Designing a minibinder against a bacterial DUF3126 domain-containing protein

How can a helical binder grip a surface where acidic side chains, greasy side chains and exposed backbone lie side by side? Covering a polar group costs it its water, so each contact has to repay that loss. The target here, a bacterial DUF3126 domain-containing protein, poses this problem across strands, loops and a helix.

Target sequence: MKPDEIGKVQSYLRKTFNNNSISIAPPAKPSAPVEVSIGEEFIGVLHRDEEDGEVSFQLLMTILDIDLEDV

The starting binder, a 93-residue minibinder: SLEEEKRERREKLFSKILRLLDRLLDELEEEADSAEDRQALGEAQTSFSRFVETGDPEDFKRVVRAVRAFSVIPELARQKLYKAKSFYRKFRQ

Predicted structure:
């Protein structure tokens, strides 16, 4: 993902969820997964897709049975 | 008491970390075909066994490094690795 895309997606998520603690860590390598967190809490991976010139971004938030134990 | 609550929280975090690592290693075992991936799996499994017994930060780091050496990490296994790292950060305070 490009640096300006990261900033725009982060702003969109913060606005959409009304949460300024949402952050997107720049990947350590160009091919590394793009991590999304609330504060220091990992919540998901961001994927960029481009098909027929249309760019989209998908946030994959996996919720495990382990995550539900304390709710 | 505060000390008892901290101990219980740490034990719950440690248990979650171990289960996440165990499950992701099982997934990688199912996917390991190349000699390189089998080697990385073996290193991860060895380091995981040490981490179970020691709780040592260095053993946790060795597991992470070995998993990252895998040629292709399934999406669910990747999510488990990142969750384990997040819980581990809390575990260390």
């Amino acid at each position: 993902m490009k640096p300006d895309e990261i900033g725009k997606v982060q702003s969109y998520l913060r606005k959409t969820f009304n949460n300024n603690s949402i952050s997107i860590a720049p990947p350590a390598k160009p091919s590394a997964p793009v991590e999304v967190s609330i504060g220091e809490e990992f919540i998901g991976v961001l994927h960029r897709d481009e098909e027929d010139g249309e760019v989209s971004f998908q946030l994959l938030m996996t919720i495990l049975d382990i995550d539900l134990e304390d709710v | 008491s505060l000390e008892e609550e901290k101990r219980e929280r740490r034990e719950k975090l440690f248990s979650k970390i171990l289960r996440l690592l165990d499950r992701l290693l099982d997934e990688l075992e199912e996917e390991a075909d190349s000699a390189e991936d089998r080697q990385a799996l073996g290193e991860a499994q060895t380091s995981f066994s040490r981490f179970v017994e020691t709780g040592d930060p260095e053993d946790f780091k060795r597991v992470v490094r070995a998993v990252r050496a895998f040629s292709v990490i399934p999406e669910l296994a990747r999510q488990k690795l990142y969750k384990a790292k997040s819980f581990y950060r809390k575990f260390r305070q």

All structures and outcomes below come from computation, and none has been checked by experiment. Every mutation is in the binder, which initially meets the target through helices 1 and 4. Each trial is compared with the working design, the best so far.

Trial 1. Problem: In the model, do R78L and K83M, both in helix 4, tighten or loosen the complex? Solution: They loosen it greatly, leaving no reliable binding arrangement. R78 originally rests against target P33. K83 lies along target F42, T62 and L64, hydrogen-bonds to the T62 backbone and forms a salt bridge with D67. Methionine cannot supply those polar bonds, a plausible cause, although R78L may share the blame.

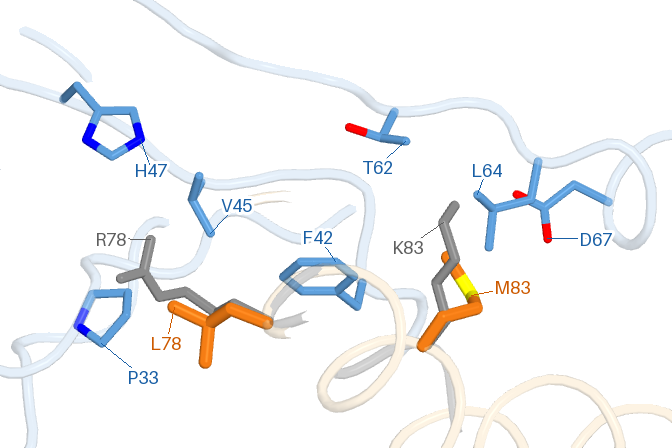
K83M and R78L near target P33, F42, T62, L64 and D67, with old side chains gray, new ones orange and target residues blue. Throughout, dashed lines are the polar contacts of just the one model drawn; some don't hold up in repeat predictions, and the text doesn't count them.

Trial 2. Problem: Is a variant carrying L20P and F87S predicted to outperform the working design? Solution: No, it falls far short, and its placement becomes uncertain. L20 in helix 1 leans on target I66, while F87 in helix 4 only grazes target D67. Proline probably disrupts helix 1, but the two effects cannot be separated.

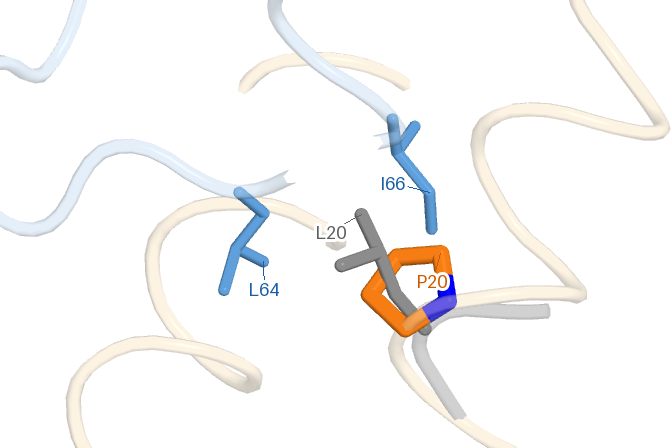
L20P beside target L64 and I66, with the variant laid onto the earlier design's pose.

Trial 3. Problem: Would you expect K80S with F87H, both in helix 4, to help the binder engage? Solution: No, they should hinder it. Lysine's long chain reaches target L64, which serine scarcely does. Residue 87 trades a glancing contact with target D67 for one with E41. Lost nonpolar cover may be responsible, though neither mutation is tried alone.

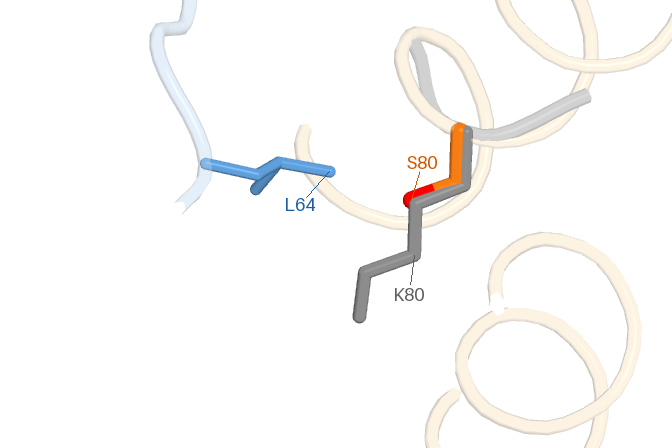
K80S beside target L64.

Trial 4. Problem: Does R19H in helix 1 leave predicted binding intact? Solution: No, it impairs it severely, and no trustworthy complex emerges. Arginine lays its stem against target I66 and pairs its charge with target E69. Histidine, shorter and mostly neutral, seems unsuited to either job.

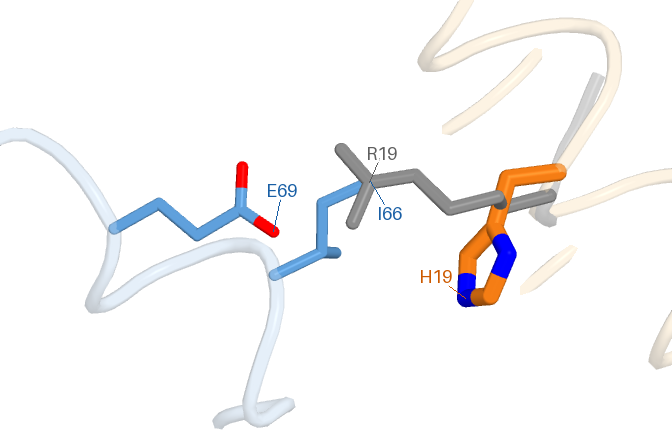
R19H beside target I66 and E69.

Trial 5. Problem: Does E8A in helix 1 tighten or loosen the modelled complex? Solution: Neither; it is about unchanged. Neither glutamate nor alanine keeps contact with the target, so the starting binder remains the working design.

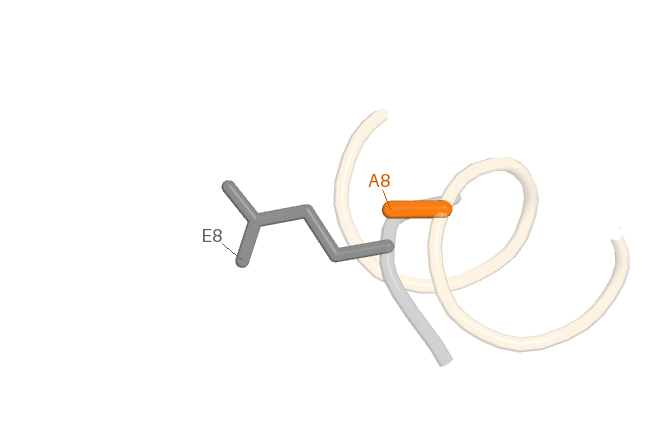
E8A, with no target residue close enough to be drawn.

Trial 6. Problem: Does the model favor E75T plus R78W, in helix 4, over the working design? Solution: Yes, the variant outperforms it. Threonine gives up glutamate's hydrogen bond to target H47 and only brushes that area. Where arginine meets target P33 alone, tryptophan spreads over K29, A32 and P33, a loop whose nonpolar surface plausibly suits a broad ring. Binder Q79 also moves its backbone hydrogen bond from target L60 to T62, and binder K80 leaves target L64. The credit belongs to the pair, and both mutations enter the working design.

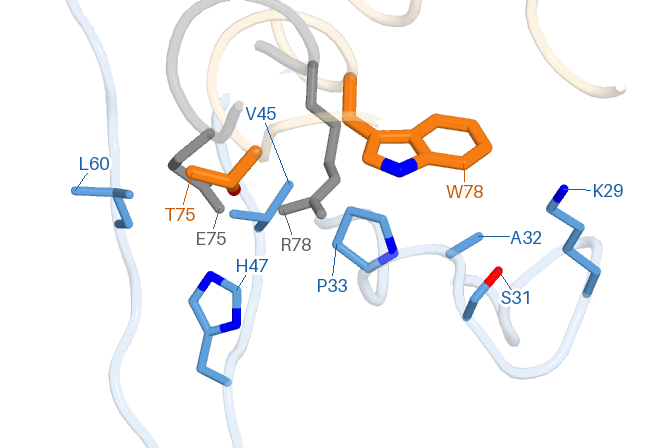
R78W and E75T near target K29, A32, P33, V45, H47 and L60.

Trial 7. Problem: Should R23H in helix 1, together with T75W in helix 4, help engagement? Solution: No, they are predicted to hinder it. Tryptophan gains contact with target P33, V45 and L60, but histidine loses arginine's salt bridge to target D65 and its contact with I66. Binder Q79 also loses its hydrogen bond to the target T62 backbone. Either mutation could be responsible.

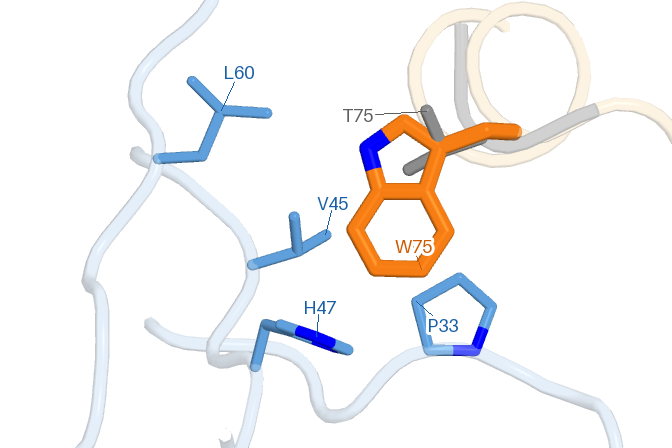
T75W near target P33, V45, H47 and L60.

Trial 8. Problem: Does computed binding survive R19G with F87L? Solution: It is badly impaired. Glycine abandons target I66 and E69, and binder R23 slips off I66 too. Leucine loses only a faint touch on target D67. Given trial 4, position 19 is the likelier cause, and glycine may also weaken the helix.

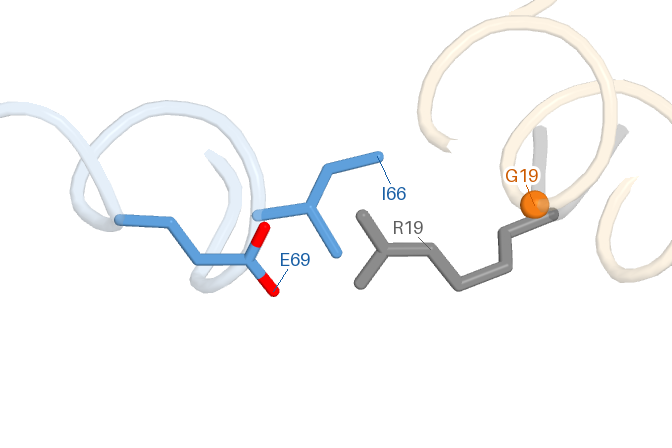
R19G beside target I66 and E69.

Trial 9. Problem: In the model, does S86W in helix 4 tighten or loosen the complex? Solution: It loosens it greatly. Serine hydrogen-bonds to the backbone of target E40 and F42, whereas tryptophan merely lies against E41. Binder K90 loses its salt bridge to target E41, and binder Y82 its hydrogen bond to the target P33 backbone. The ring appears too bulky for this close approach.

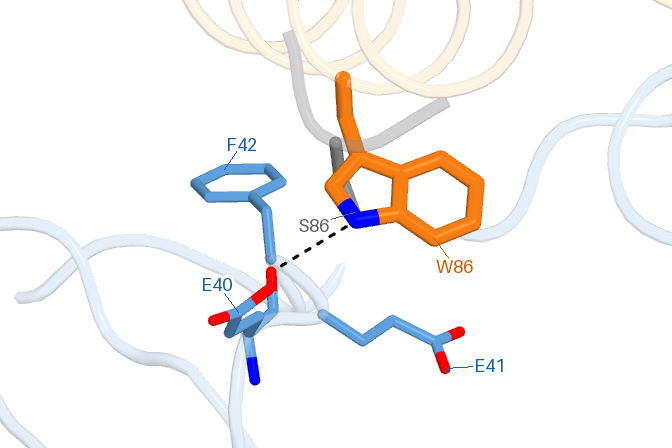
S86W beside target E40, E41 and F42.

Trial 10. Problem: Is the Q79I variant, altered in helix 4, predicted to beat the working design? Solution: Yes, it performs better. Glutamine touches target F42 and V45 and hydrogen-bonds to T62. Isoleucine forfeits the hydrogen bonds but nestles against all three residues. This largely nonpolar strand surface apparently prefers a hydrocarbon side chain, which is cheaper to bury than an amide. Q79I joins the working design.

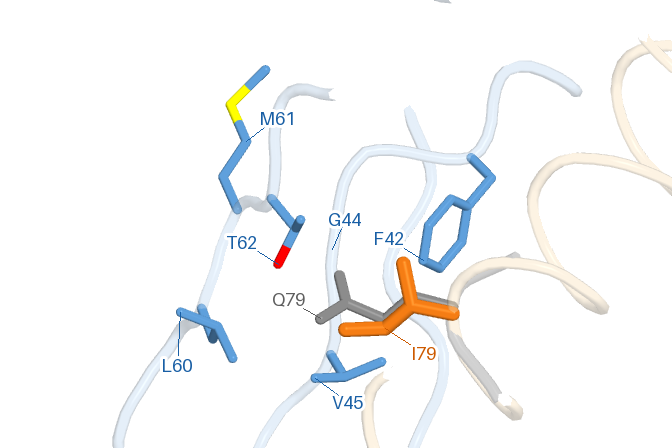
Q79I among target F42, V45, L60 and T62.

Trial 11. Problem: Would you expect I73V, in a binder loop, to help engagement? Solution: No, predicted engagement seems unaffected. Neither side chain makes lasting contact with the target, so trimming one carbon appears to matter little.

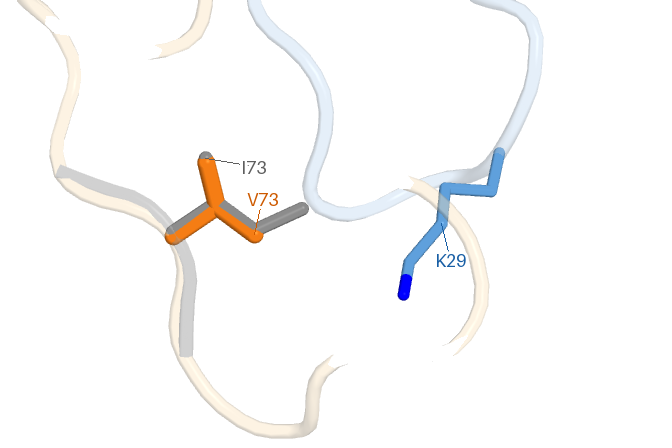
I73V near target K29.

Trial 12. Problem: Do R68L in helix 3 and S86G in helix 4 leave modelled binding intact? Solution: No, they impair it. Residue 68 bonds to target K29 through its own backbone, and leucine preserves that bond. Glycine loses serine's hydrogen bonds to target E40 and F42. This points toward S86G without isolating it.

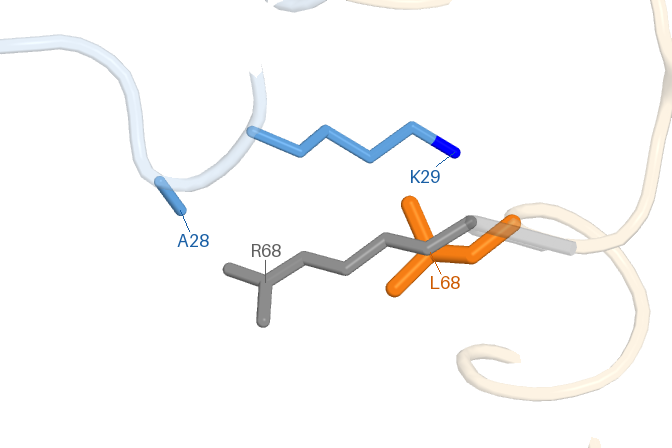
R68L near target A28 and K29.

Trial 13. Problem: Does R19M tighten or loosen the computed complex? Solution: It loosens it. Methionine still reaches target I66 but cannot pair with E69, and binder R23 loses its contact with I66. Set beside the larger losses with histidine and in the glycine variant, this suggests that a long nonpolar stem does part of arginine's work and the charge adds more.

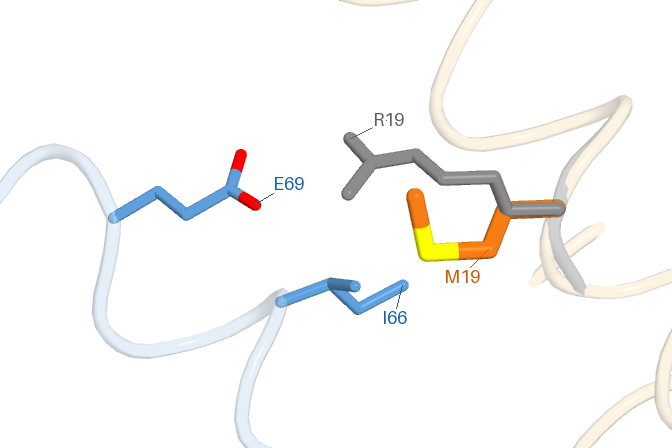
R19M beside target I66 and E69.

Trial 14. Problem: Is K12N in helix 1 predicted to outperform the working design? Solution: No, performance is on par. A salt bridge to target D70 becomes a hydrogen bond. Binder K16 also pairs with that aspartate, which may make this charge dispensable.

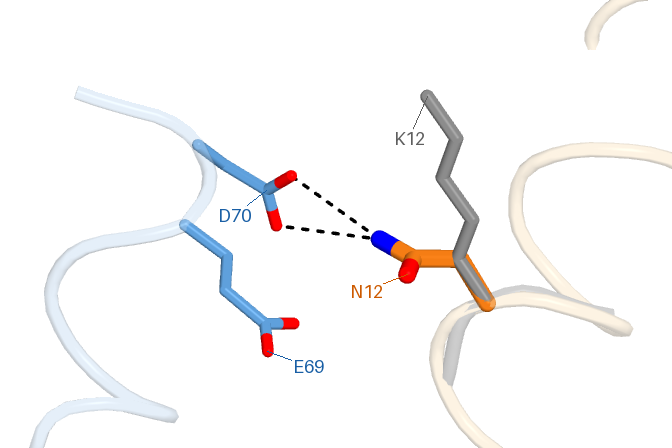
K12N near target E69 and D70.

Trial 15. Problem: Would you expect Y82P in helix 4 to help engagement? Solution: No, it should hinder it severely. Tyrosine covers target E35, F42 and V45 and hydrogen-bonds to the P33 backbone. Proline retains only E35 and F42, and binder W78 loses target A32. Both the missing ring and a distorted helix probably contribute.

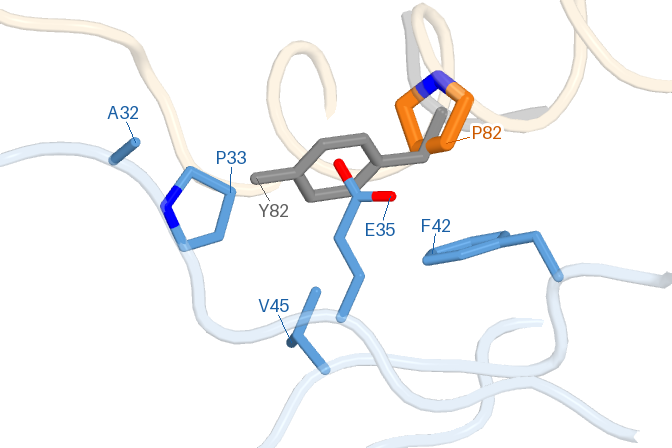
Y82P among target P33, E35, F42 and V45.

Trial 16. Problem: Does K85S in helix 4 leave predicted binding intact? Solution: Yes, essentially untouched. Lysine only skims target E35, so little is lost when serine falls out of reach.

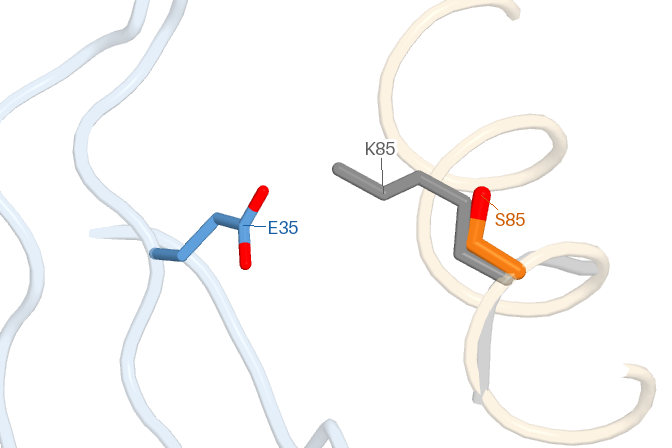
K85S near target E35.

Trial 17. Problem: Does K90R in helix 4 tighten or loosen the modelled complex? Solution: Neither appreciably. Arginine keeps lysine's salt bridge to target E41, so either positive side chain seems to serve. The working design stays as it is.

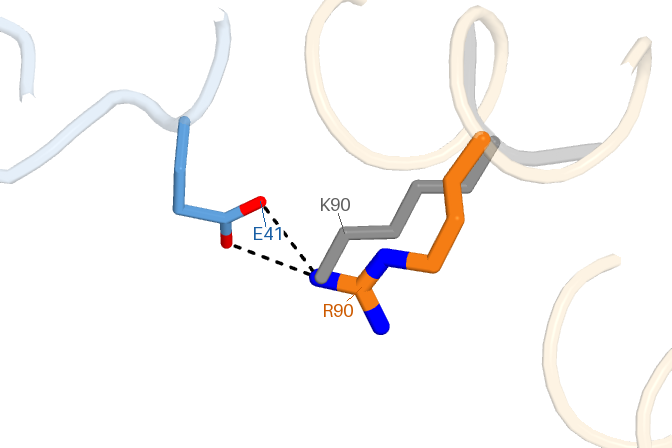
K90R beside target E41.

The best design overall comes from trial 10 and carries E75T, R78W and Q79I. It is predicted to bind far better than the starting binder, with a confidently modelled interface.

Final sequence: SLEEEKRERREKLFSKILRLLDRLLDELEEEADSAEDRQALGEAQTSFSRFVETGDPEDFKRVVRAVRAFSVIPTLAWIKLYKAKSFYRKFRQ

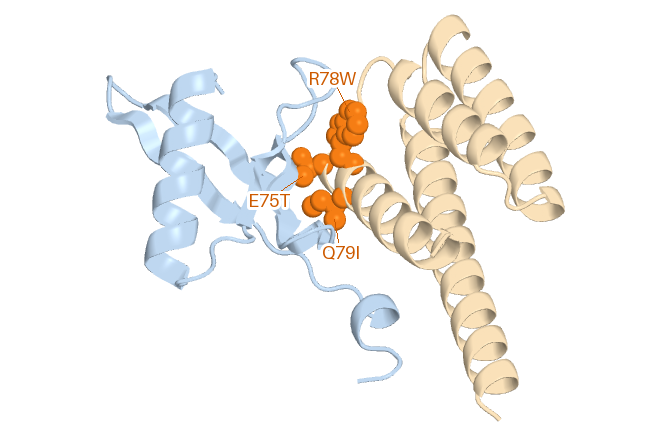
The final complex, with the target pale blue, the binder pale orange and side chains that differ from the start as orange spheres.

What does this target want? The predictions favor a nonpolar core on helix 4: isoleucine at 79 against target F42, V45 and T62, tyrosine at 82 beside it, and tryptophan at 78 over target A32 and P33, supported here only together with T75. Nearby, they favor keeping K83 for target D67 and the T62 backbone, a small hydrogen-bonding serine at 86, and lysine or arginine at 90 for target E41.

On helix 1, they favor arginine at 19, spanning target I66 and E69. L20 and R23 also cover target I66, with R23 reaching D65, though the evidence for them, as for K83, comes from paired mutations. Positions 8, 12, 73 and 85 tolerate the substitutions tried. The predictions argue against proline within the contact helices, bulk at 86, and short or uncharged replacements for R19.